The binder covers a patch of a bacterial GCN5-related N-acetyltransferase where helices, strands and loops meet. This surface mixes charged side chains, exposed backbone and some nonpolar groups. The structures and binding effects described here all come from computation, and none has been measured.

The target sequence is MPLTWREATAADLPLLAEWNHQLIRDEGHRNAMTVPELIERMQGWLRAEYQAIVFCAAGEPVAYALYRHDDESLYLRQFFVRRDRRRLGLGRAAITALRHEIWPQETRLTLDVLCGNTAGIAFWHAVGYRDYCLTLEIPPA

The starting design, a 94-residue minibinder, is MSELEEEIEDLLIIIERNVRQYRRLSRRPRISDKTRRIFSRQIEHYEETVEKLKEELRASGGEGSEELLRRAERLLEELRSLRRELFRRRRRRR

Structure prediction before any mutation:
């Protein structure tokens, strides 16, 4: 079944915030925000700098991408495939659609991934991203 | 303002911001024909969306509808202007 896509609207916010909450846990982020807080943040982002695409298969939402256009790059902040639809190639198909049908063709593509997220790093390498720089920290006392 | 009118206002805000972003992106000197086609499709979708929102506002008749209608009309003019600008620039690369 081919992927279709559309821009997210306010009606999608509960779904996207729930998926974002799962994404935070899947990837081990130190973010403790609740679903209602994530709804508010997502709404603010869509009113400002970000766009979100919802991907559908057989009429069912299966994935989303949240991104923004910077001056010289396009930054992908969030990308999530529904847990029960993984390992079916949907992630790669969604990135292919973004790169070839949704995003401008002449821009550098960037994202961040946690160092410990080995599965995520492998996925991003497979779809064409390569390492560019490292963010290092001294944790607070 | 009604729940419907709040939803429409939210969507107009989002489209307004996205239109400004597409205008900035379309003015870059190295924008490809494929990217111009991608932007053109999105602009056409926004025009269709805003026309539909205008119809919903006219049908509602609430006090907030007049202000939102004026906002929607301004946005439609911006969308049309951007589409014209996009086609004008394509012409020069023959």
């Amino acid at each position: 079944m081919p992927l279709t896509w559309r821009e997210a609207t306010a009606a999608d916010l509960p779904l996207l915030a729930e998926w974002n909450h799962q994404l935070i846990r899947d990837e081990g982020h130190r973010n403790a925000m609740t679903v209602p807080e994530l709804i508010e943040r997502m709404q603010g982002w869509l009113r400002a700098e970000y766009q979100a695409i919802v991907f559908c298969a057989a009429g069912e939402p299966v994935a989303y991408a949240l991104y923004r256009h910077d001056d010289e790059s396009l930054y992908l902040r969030q990308f999530f495939v529904r847990r029960d639809r993984r390992r079916l190639g949907l992630g790669r198909a969604a990135i292919t659609a973004l790169r070839h049908e949704i995003w401008p063709q002449e821009t550098r593509l960037t994202l961040d991934v946690l160092c410990g997220n080995t599965a995520g790093i492998a996925f991003w390498h497979a779809v064409g991203y390569r390492d560019y720089c490292l963010t290092l920290e001294i944790p607070p006392a | 303002m009604s729940e419907l009118e709040e939803e429409i206002e939210d969507l107009l805000i989002i489209i307004e911001r996205n239109v400004r972003q597409y205008r900035r992106l379309s003015r870059r000197p190295r924008i490809s024909d494929k990217t111009r086609r991608i932007f053109s499709r999105q602009i056409e979708h926004y025009e269709e969306t805003v026309e539909k929102l205008k119809e919903e506002l006219r049908a509602s008749g609430g006090e907030g509808s007049e202000e939102l209608l004026r906002r929607a009309e301004r946005l439609l003019e911006e969308l049309r202007s951007l589409r014209r600008e996009l086609f004008r620039r394509r012409r020069r690369r023959r």

The binder's first helix runs along the target's Leu46, Arg47, Ala48, Gln51 and His69. A connecting loop reaches the target's Asp70, Asp71 and Glu106, and the second helix lies against the target's Glu7 and residues 100 to 106. Each step changes the binder and compares it with the parent sequence, the best design up to that point.

What happens when Arg28 goes to Gln, Ile31 to Leu and Tyr46 to Phe? In the binder's loop, Arg28 hydrogen-bonds to the backbone of target Asp70 and Asp71, and Ile31 grazes target Glu106. Tyr46, in the second helix, rests on target Glu7 and hydrogen-bonds to it.

Result: The combination is predicted to diminish binding sharply, and no reliable bound arrangement emerges. Losing the arginine's reach or the tyrosine's hydroxyl could be responsible, but the changes cannot be separated.

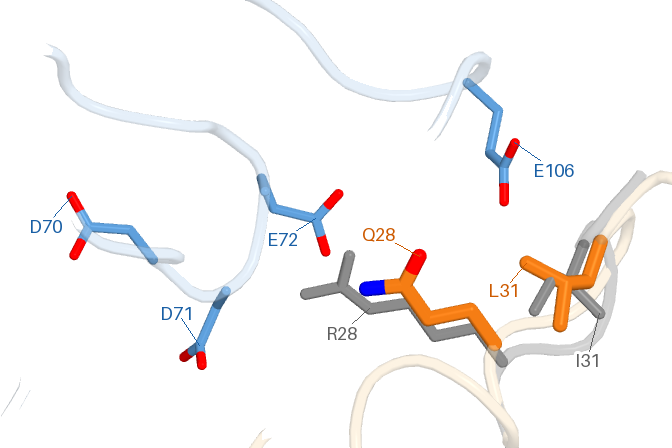
Arg28 to Gln and Ile31 to Leu are overlaid on the parent's pose near target Asp70, Asp71, Glu72 and Glu106, with old side chains gray, new ones orange and target residues blue. Throughout, dashed lines are the polar contacts of just the one model drawn; the text follows the consensus of the predictions, so the two can differ.

How does the first helix respond to Arg17 to Asp? The arginine lies against target Ala48.

Result: Predicted binding is greatly diminished, with no dependable placement of the binder. A short, negative side chain probably suits the nearby backbone carbonyls much less than a long, positive one.

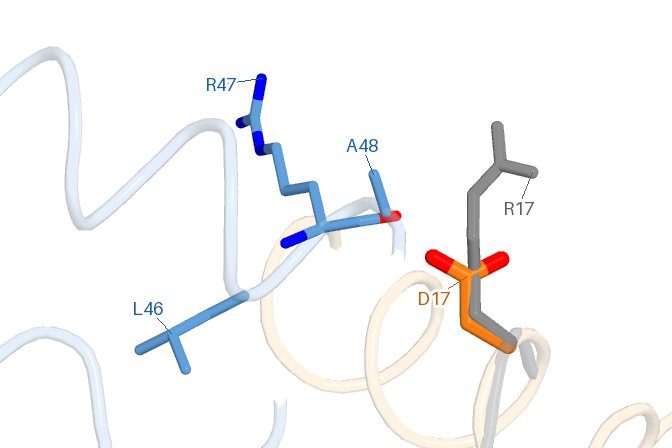
Arg17 to Asp is overlaid on the parent's pose beside target Leu46, Arg47 and Ala48.

What does Gln42 to His do in the second helix? The glutamine makes only glancing contact with target Glu7.

Result: This change is predicted to boost binding and enters the parent sequence. His42 hydrogen-bonds to target Glu7 and the backbone of target Ile102, while binder Tyr22 now also leans on target Gln51. The ring appears to bridge a space that glutamine leaves mostly unused.

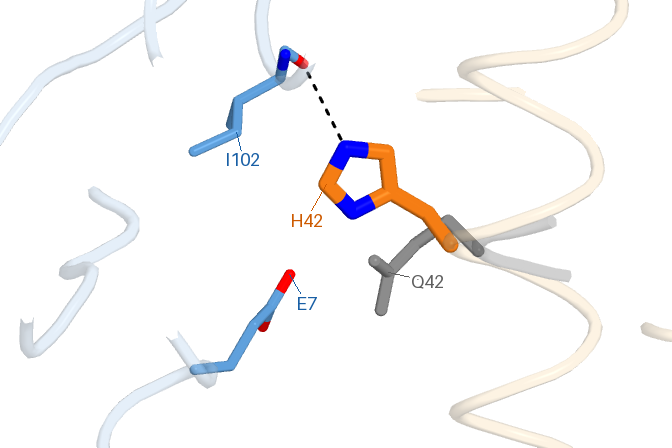
Gln42 to His is shown with target Glu7 and Ile102.

What follows from His42 to Phe? This replaces the ring that hydrogen-bonds to target Glu7 and Ile102 with a nonpolar one.

Result: Phenylalanine is predicted to boost binding further, and it is carried forward. It packs against target Trp5, Glu7 and Ile102. Covering nonpolar surface here seems to be worth more than the histidine's hydrogen bonds.

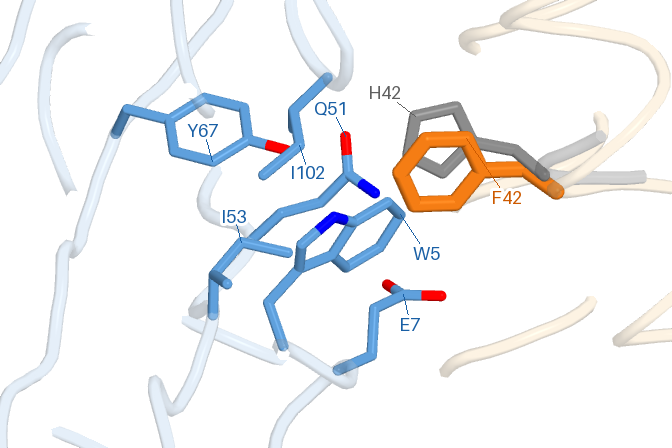
His42 to Phe is shown among target Trp5, Glu7, Gln51, Ile53, Tyr67 and Ile102.

How do Asp10 to Glu, Arg17 to Gln and Tyr22 to Met fare together in the first helix? Asp10 forms a salt bridge with target Arg47, and Tyr22 both packs against and hydrogen-bonds to target Gln51. In the current parent sequence, Arg17 hydrogen-bonds to the backbone of target Leu46, Ala48, Glu49 and Tyr50.

Result: This step is predicted to diminish binding severely, leaving the binder's position uncertain. Removing the charge at 17 is a plausible cause, although either of the other changes may contribute.

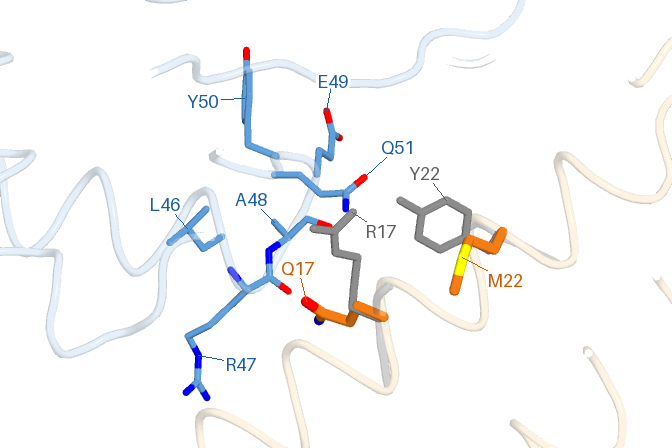
Arg17 to Gln and Tyr22 to Met are overlaid on the parent's pose beside target residues Leu46 through Gln51.

What is the effect of Arg41 to Glu? This arginine in the second helix only brushes target Trp5 and Glu101.

Result: The charge reversal is predicted to diminish binding greatly, and no convincing complex forms. The old contacts are too light to explain this. Repulsion from target Glu101 may be the reason, since charges act beyond touching distance.

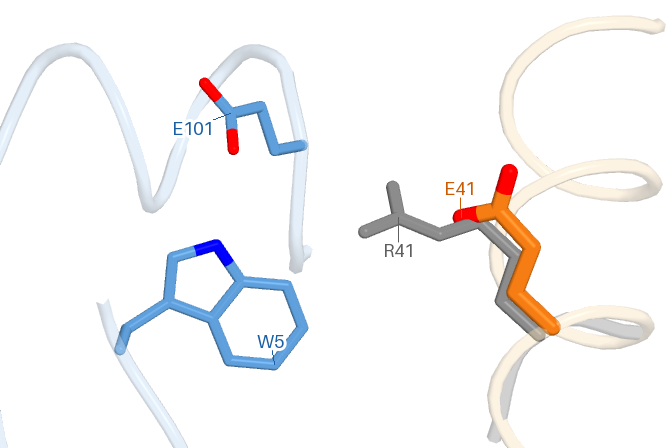
Arg41 to Glu is overlaid on the parent's pose near target Trp5 and Glu101.

What about Thr35 to Asn, early in the second helix? The threonine sits on target Pro104 and hydrogen-bonds to target Glu106 and the backbone of target Gln105.

Result: Binding is predicted to diminish steeply, with no trustworthy pose. Asparagine is also polar, but it probably cannot reproduce threonine's compact pairing of a hydroxyl for bonding and a methyl for packing.

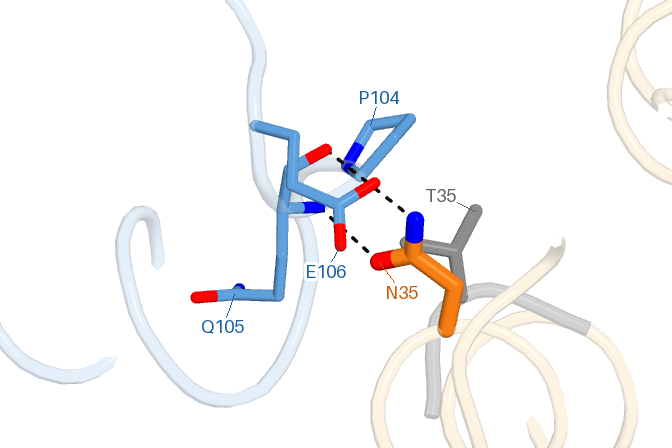
Thr35 to Asn is shown with target Pro104, Gln105 and Glu106.

What comes of Phe42 to Leu? The aromatic ring rests on target Trp5, Glu7 and Ile102, and its replacement is also hydrophobic.

Result: Leucine is predicted to diminish binding, so phenylalanine stays. Leu42 reaches only target Trp5, and binder Arg17 shifts from target Glu49 and Tyr50 toward Arg47. The smaller side chain seems unable to span the site.

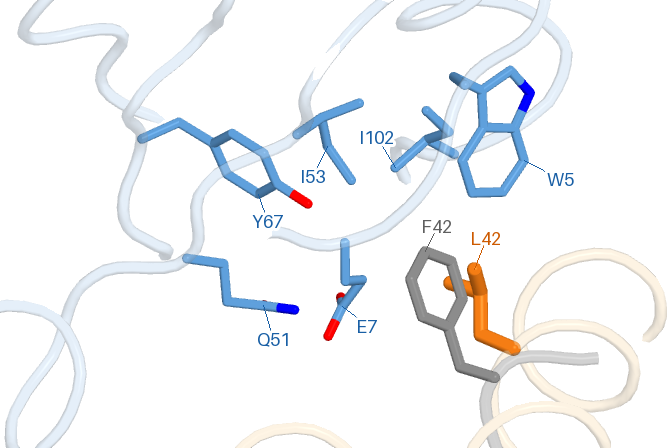
Phe42 to Leu is shown among target Trp5, Glu7, Gln51, Ile53, Tyr67 and Ile102.

How does the second helix take Ile38 to Tyr? The isoleucine nestles against target Glu101 and Ile102.

Result: The prediction is for heavily diminished binding, without a settled position for the binder. A long, rigid ring with a polar tip may fit poorly where the branched isoleucine sits.

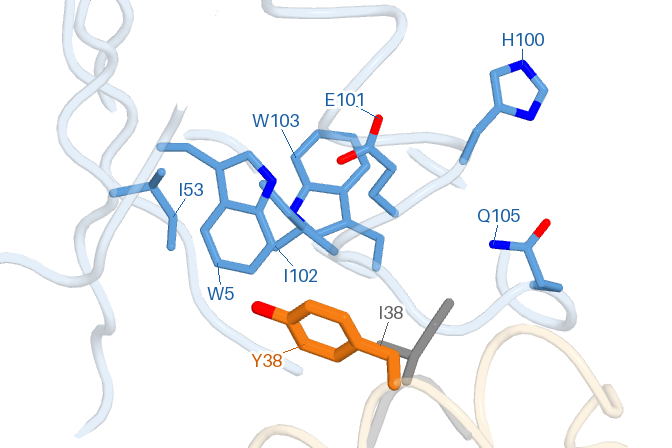
Ile38 to Tyr is overlaid on the parent's pose near target Trp5, Ile53, His100 through Trp103, and Gln105.

What does Tyr22 to His bring to the first helix? The tyrosine lies on target Gln51 and shares a hydrogen bond with it.

Result: The swap is predicted to diminish binding substantially. His22 scarcely reaches target Gln51, and binder Gln21 loses its own bond to that residue. New contacts elsewhere, including a bond from binder Asn18 to target Glu7, do not compensate. The shorter ring likely cannot cover the distance that tyrosine does.

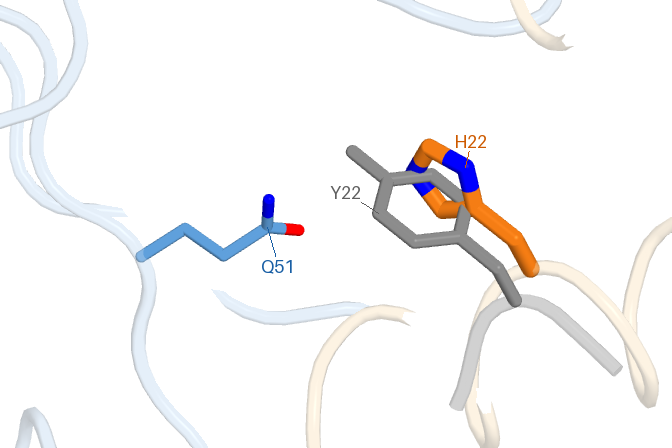
Tyr22 to His is shown with target Gln51.

What happens in the loop with Ser32 to Lys? The serine hydrogen-bonds to target Glu106 through both its side chain and its backbone.

Result: Predicted binding is essentially unchanged, and the parent sequence keeps serine. Lys32 gives up the hydrogen bonds and rests against target Glu106, as binder Thr35 now does too. Packing and opposite charge may roughly offset the loss.

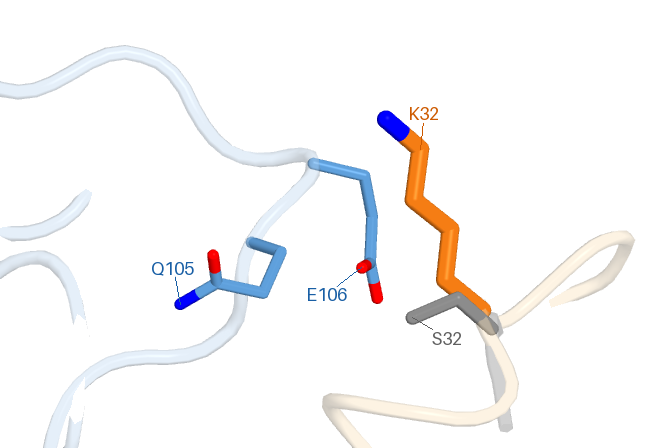
Ser32 to Lys is shown with target Gln105 and Glu106.

Where does Phe42 to Asn lead? A small amide replaces the ring that covers target Trp5, Glu7 and Ile102.

Result: Asparagine is predicted to diminish binding by a wide margin. It hardly meets target Trp5, and binder Gln21 and Tyr22 lose contacts with target Gln51. The series at 42 suggests that a broad ring fills this site best, especially a nonpolar one.

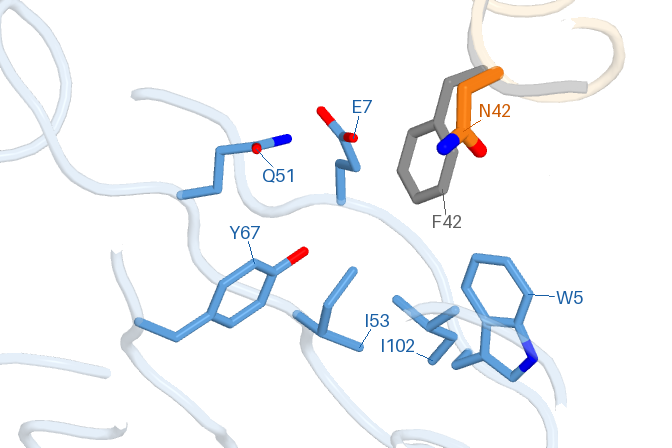
Phe42 to Asn is shown among target Trp5, Glu7, Gln51, Ile53, Tyr67 and Ile102.

What is the joint effect of Arg17 to Glu, Leu25 to Glu and Ser32 to Phe? Arg17 bonds to the target backbone between Leu46 and Tyr50, Leu25 leans on target His69, and Ser32 bonds to target Glu106.

Result: Together they are predicted to diminish binding drastically, and the binder finds no clear placement. An acid at 17 echoes the earlier aspartate, but this step does not isolate it.

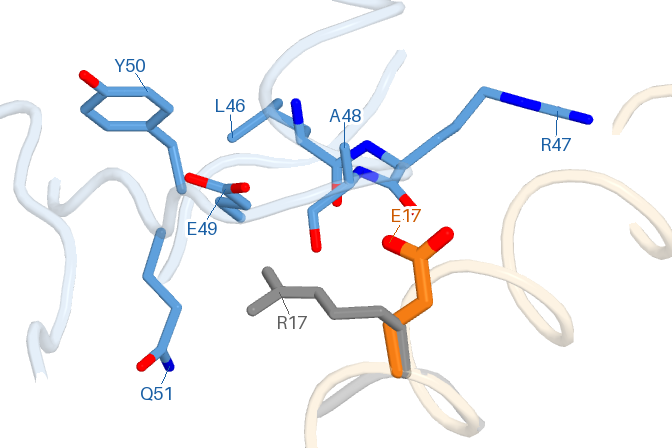
Arg17 to Glu is overlaid on the parent's pose beside target residues Leu46 through Gln51.

How does the design fare with Asn18 to Ser, Ile31 to Tyr and Ile38 to Tyr? Asn18 contacts target Gln51, Ile31 skims target Glu106, and Ile38 packs against target Glu101 and Ile102.

Result: Binding is predicted to diminish greatly, and the pose is unresolved. Tyr38 alone has a similar effect, so little can be learned about the other changes.

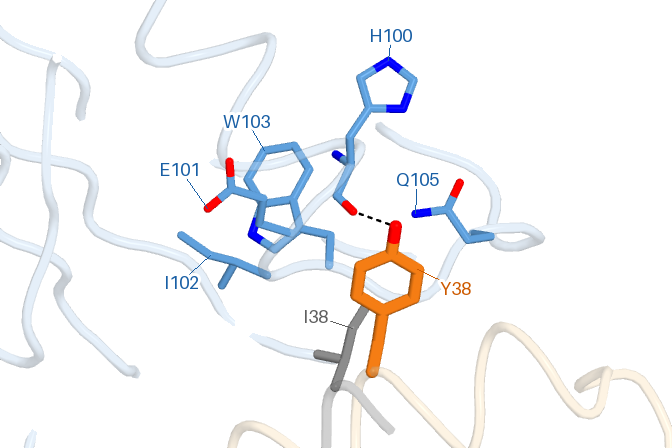
Ile38 to Tyr is shown with target His100, Glu101, Ile102, Trp103 and Gln105.

What does Lys34 to Arg do at the start of the second helix? The lysine hydrogen-bonds to the backbone of target His100 and lies along target Gln105.

Result: Binding is predicted to stay about level, and lysine remains. Arg34 preserves these contacts and adds packing against target His100. Either long, positive side chain apparently serves.

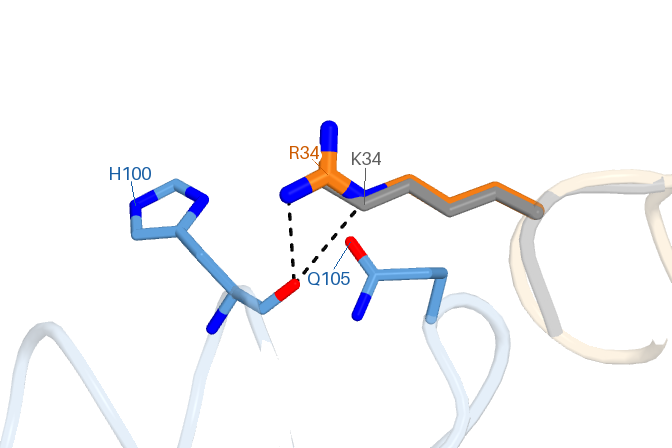
Lys34 to Arg is shown with target His100 and Gln105.

What follows when Ile31 goes to Arg, Lys34 to His and Ile38 to Arg? Ile31 lightly touches target Glu106, Lys34 meets target His100 and Gln105, and Ile38 rests on target Glu101 and Ile102.

Result: This set is predicted to diminish binding strongly, with no credible bound arrangement. Lost hydrophobic packing at 38 or shorter reach at 34 could contribute. Adding positive charge near an acidic surface is evidently not enough in this variant.

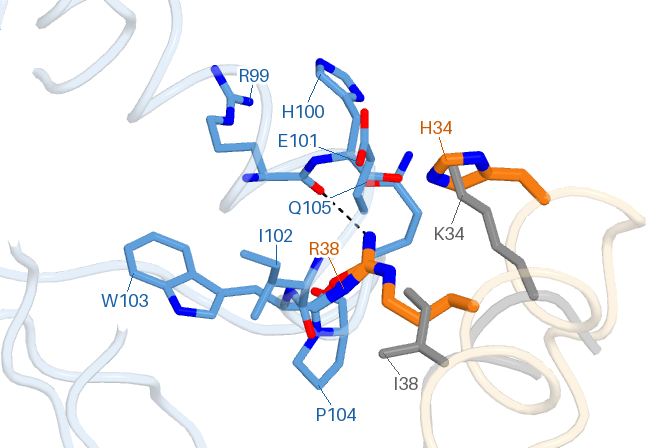
Ile38 to Arg and Lys34 to His are shown with target residues Arg99 through Gln105.

How do the binder changes Glu7 to Leu, Arg17 to Lys and Arg90 to Met work out? Neither the binder's Glu7, in the first helix, nor its Arg90, near the chain's end, touches the target steadily. Arg17 bonds to the backbone of target Leu46, Ala48, Glu49 and Tyr50.

Result: The step is predicted to boost binding, and all three changes join the parent sequence. Lys17 bonds to the backbone of target Leu46 and Tyr50 and packs against target Arg47 and Ala48. Binder Asn18 gains a bond to target Glu7, while binder Gln21 leaves target Gln51 and His69 for the backbone of Glu49. Leu7 and Met90 make no lasting target contact. Lysine may seat the helix better, but indirect effects of the other changes cannot be excluded.

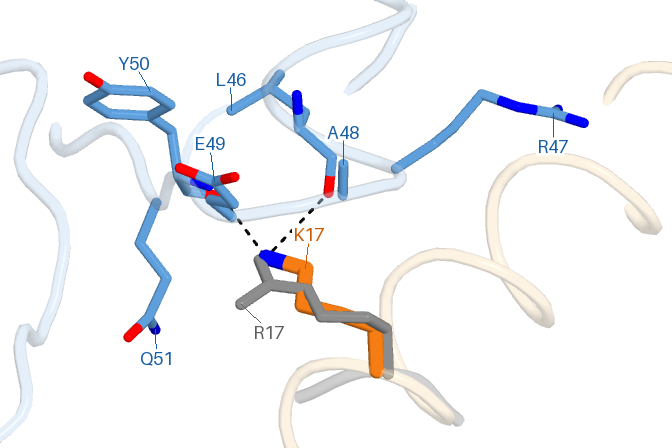
Arg17 to Lys is shown with target residues Leu46 through Gln51.

What comes of Ile38 to His? The isoleucine now packs against target Glu101, Ile102 and Gln105.

Result: Histidine is predicted to diminish binding considerably. It hydrogen-bonds to the backbone of target His100 and Trp103 and still touches Glu101, but no longer packs on Ile102 or Gln105. Together with the tyrosine result, this suggests that a snug aliphatic fit matters more here than added polar bonds.

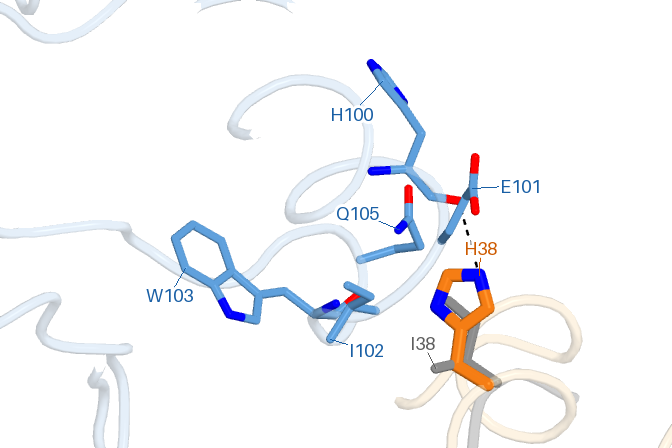
Ile38 to His is shown with target His100, Glu101, Ile102, Trp103 and Gln105.

What is the effect of Gln21 to Thr in the first helix? The glutamine hydrogen-bonds to the backbone of target Glu49.

Result: Predicted binding holds roughly steady, so the change is not adopted. Thr21 rests on target His69, and binder Arg24 gains a bond to that residue's backbone. These contacts may make up for the lost one.

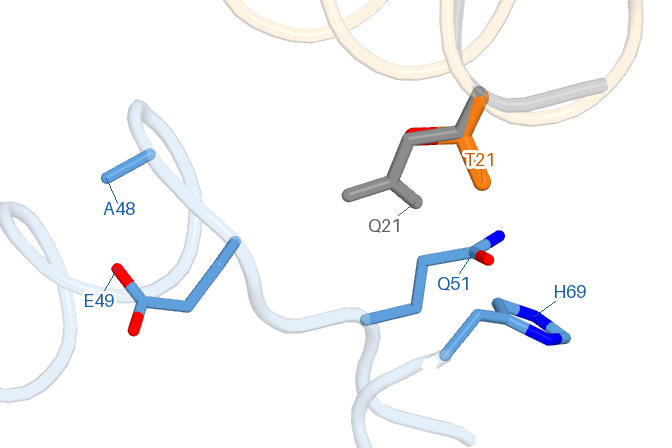
Gln21 to Thr is shown with target Ala48, Glu49, Gln51 and His69.

The best design overall carries Glu7 to Leu, Arg17 to Lys, Gln42 to Phe and Arg90 to Met. It is predicted to bind far better than the starting design, and its interface is modelled with confidence.

Its sequence is MSELEELIEDLLIIIEKNVRQYRRLSRRPRISDKTRRIFSRFIEHYEETVEKLKEELRASGGEGSEELLRRAERLLEELRSLRRELFRRMRRRR

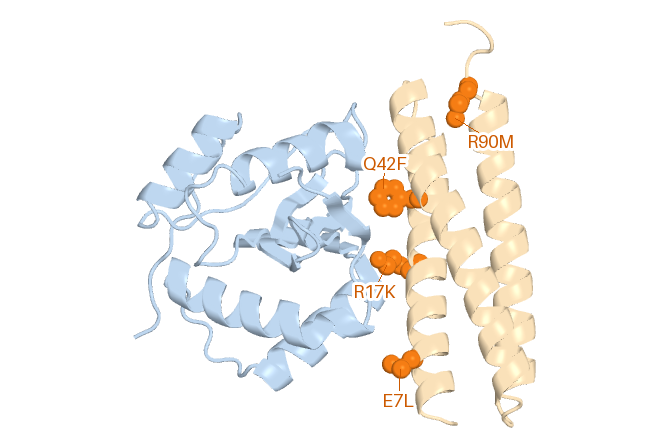
The final complex is shown with the target pale blue, the binder pale orange and the side chains that differ from the start as orange spheres.

For this target, the predictions favor a second helix with a broad nonpolar ring at 42 against target Trp5, Glu7 and Ile102, isoleucine at 38 against target Glu101 and Ile102, and threonine at 35 against target Pro104 through Glu106. In the first helix they favor a long, positive side chain at 17 facing the target backbone from Leu46 to Tyr50, and tyrosine at 22 reaching target Gln51. Binder Asp10, Arg28 and Tyr46 supply further polar contacts, though none is tested alone.

There appears to be room for lysine or arginine at 34, serine or lysine at 32, and glutamine or threonine at 21. The predictions argue against acids at 17 and 41, polar rings at 38, asparagine at 35, histidine at 22, and smaller side chains in place of Phe42.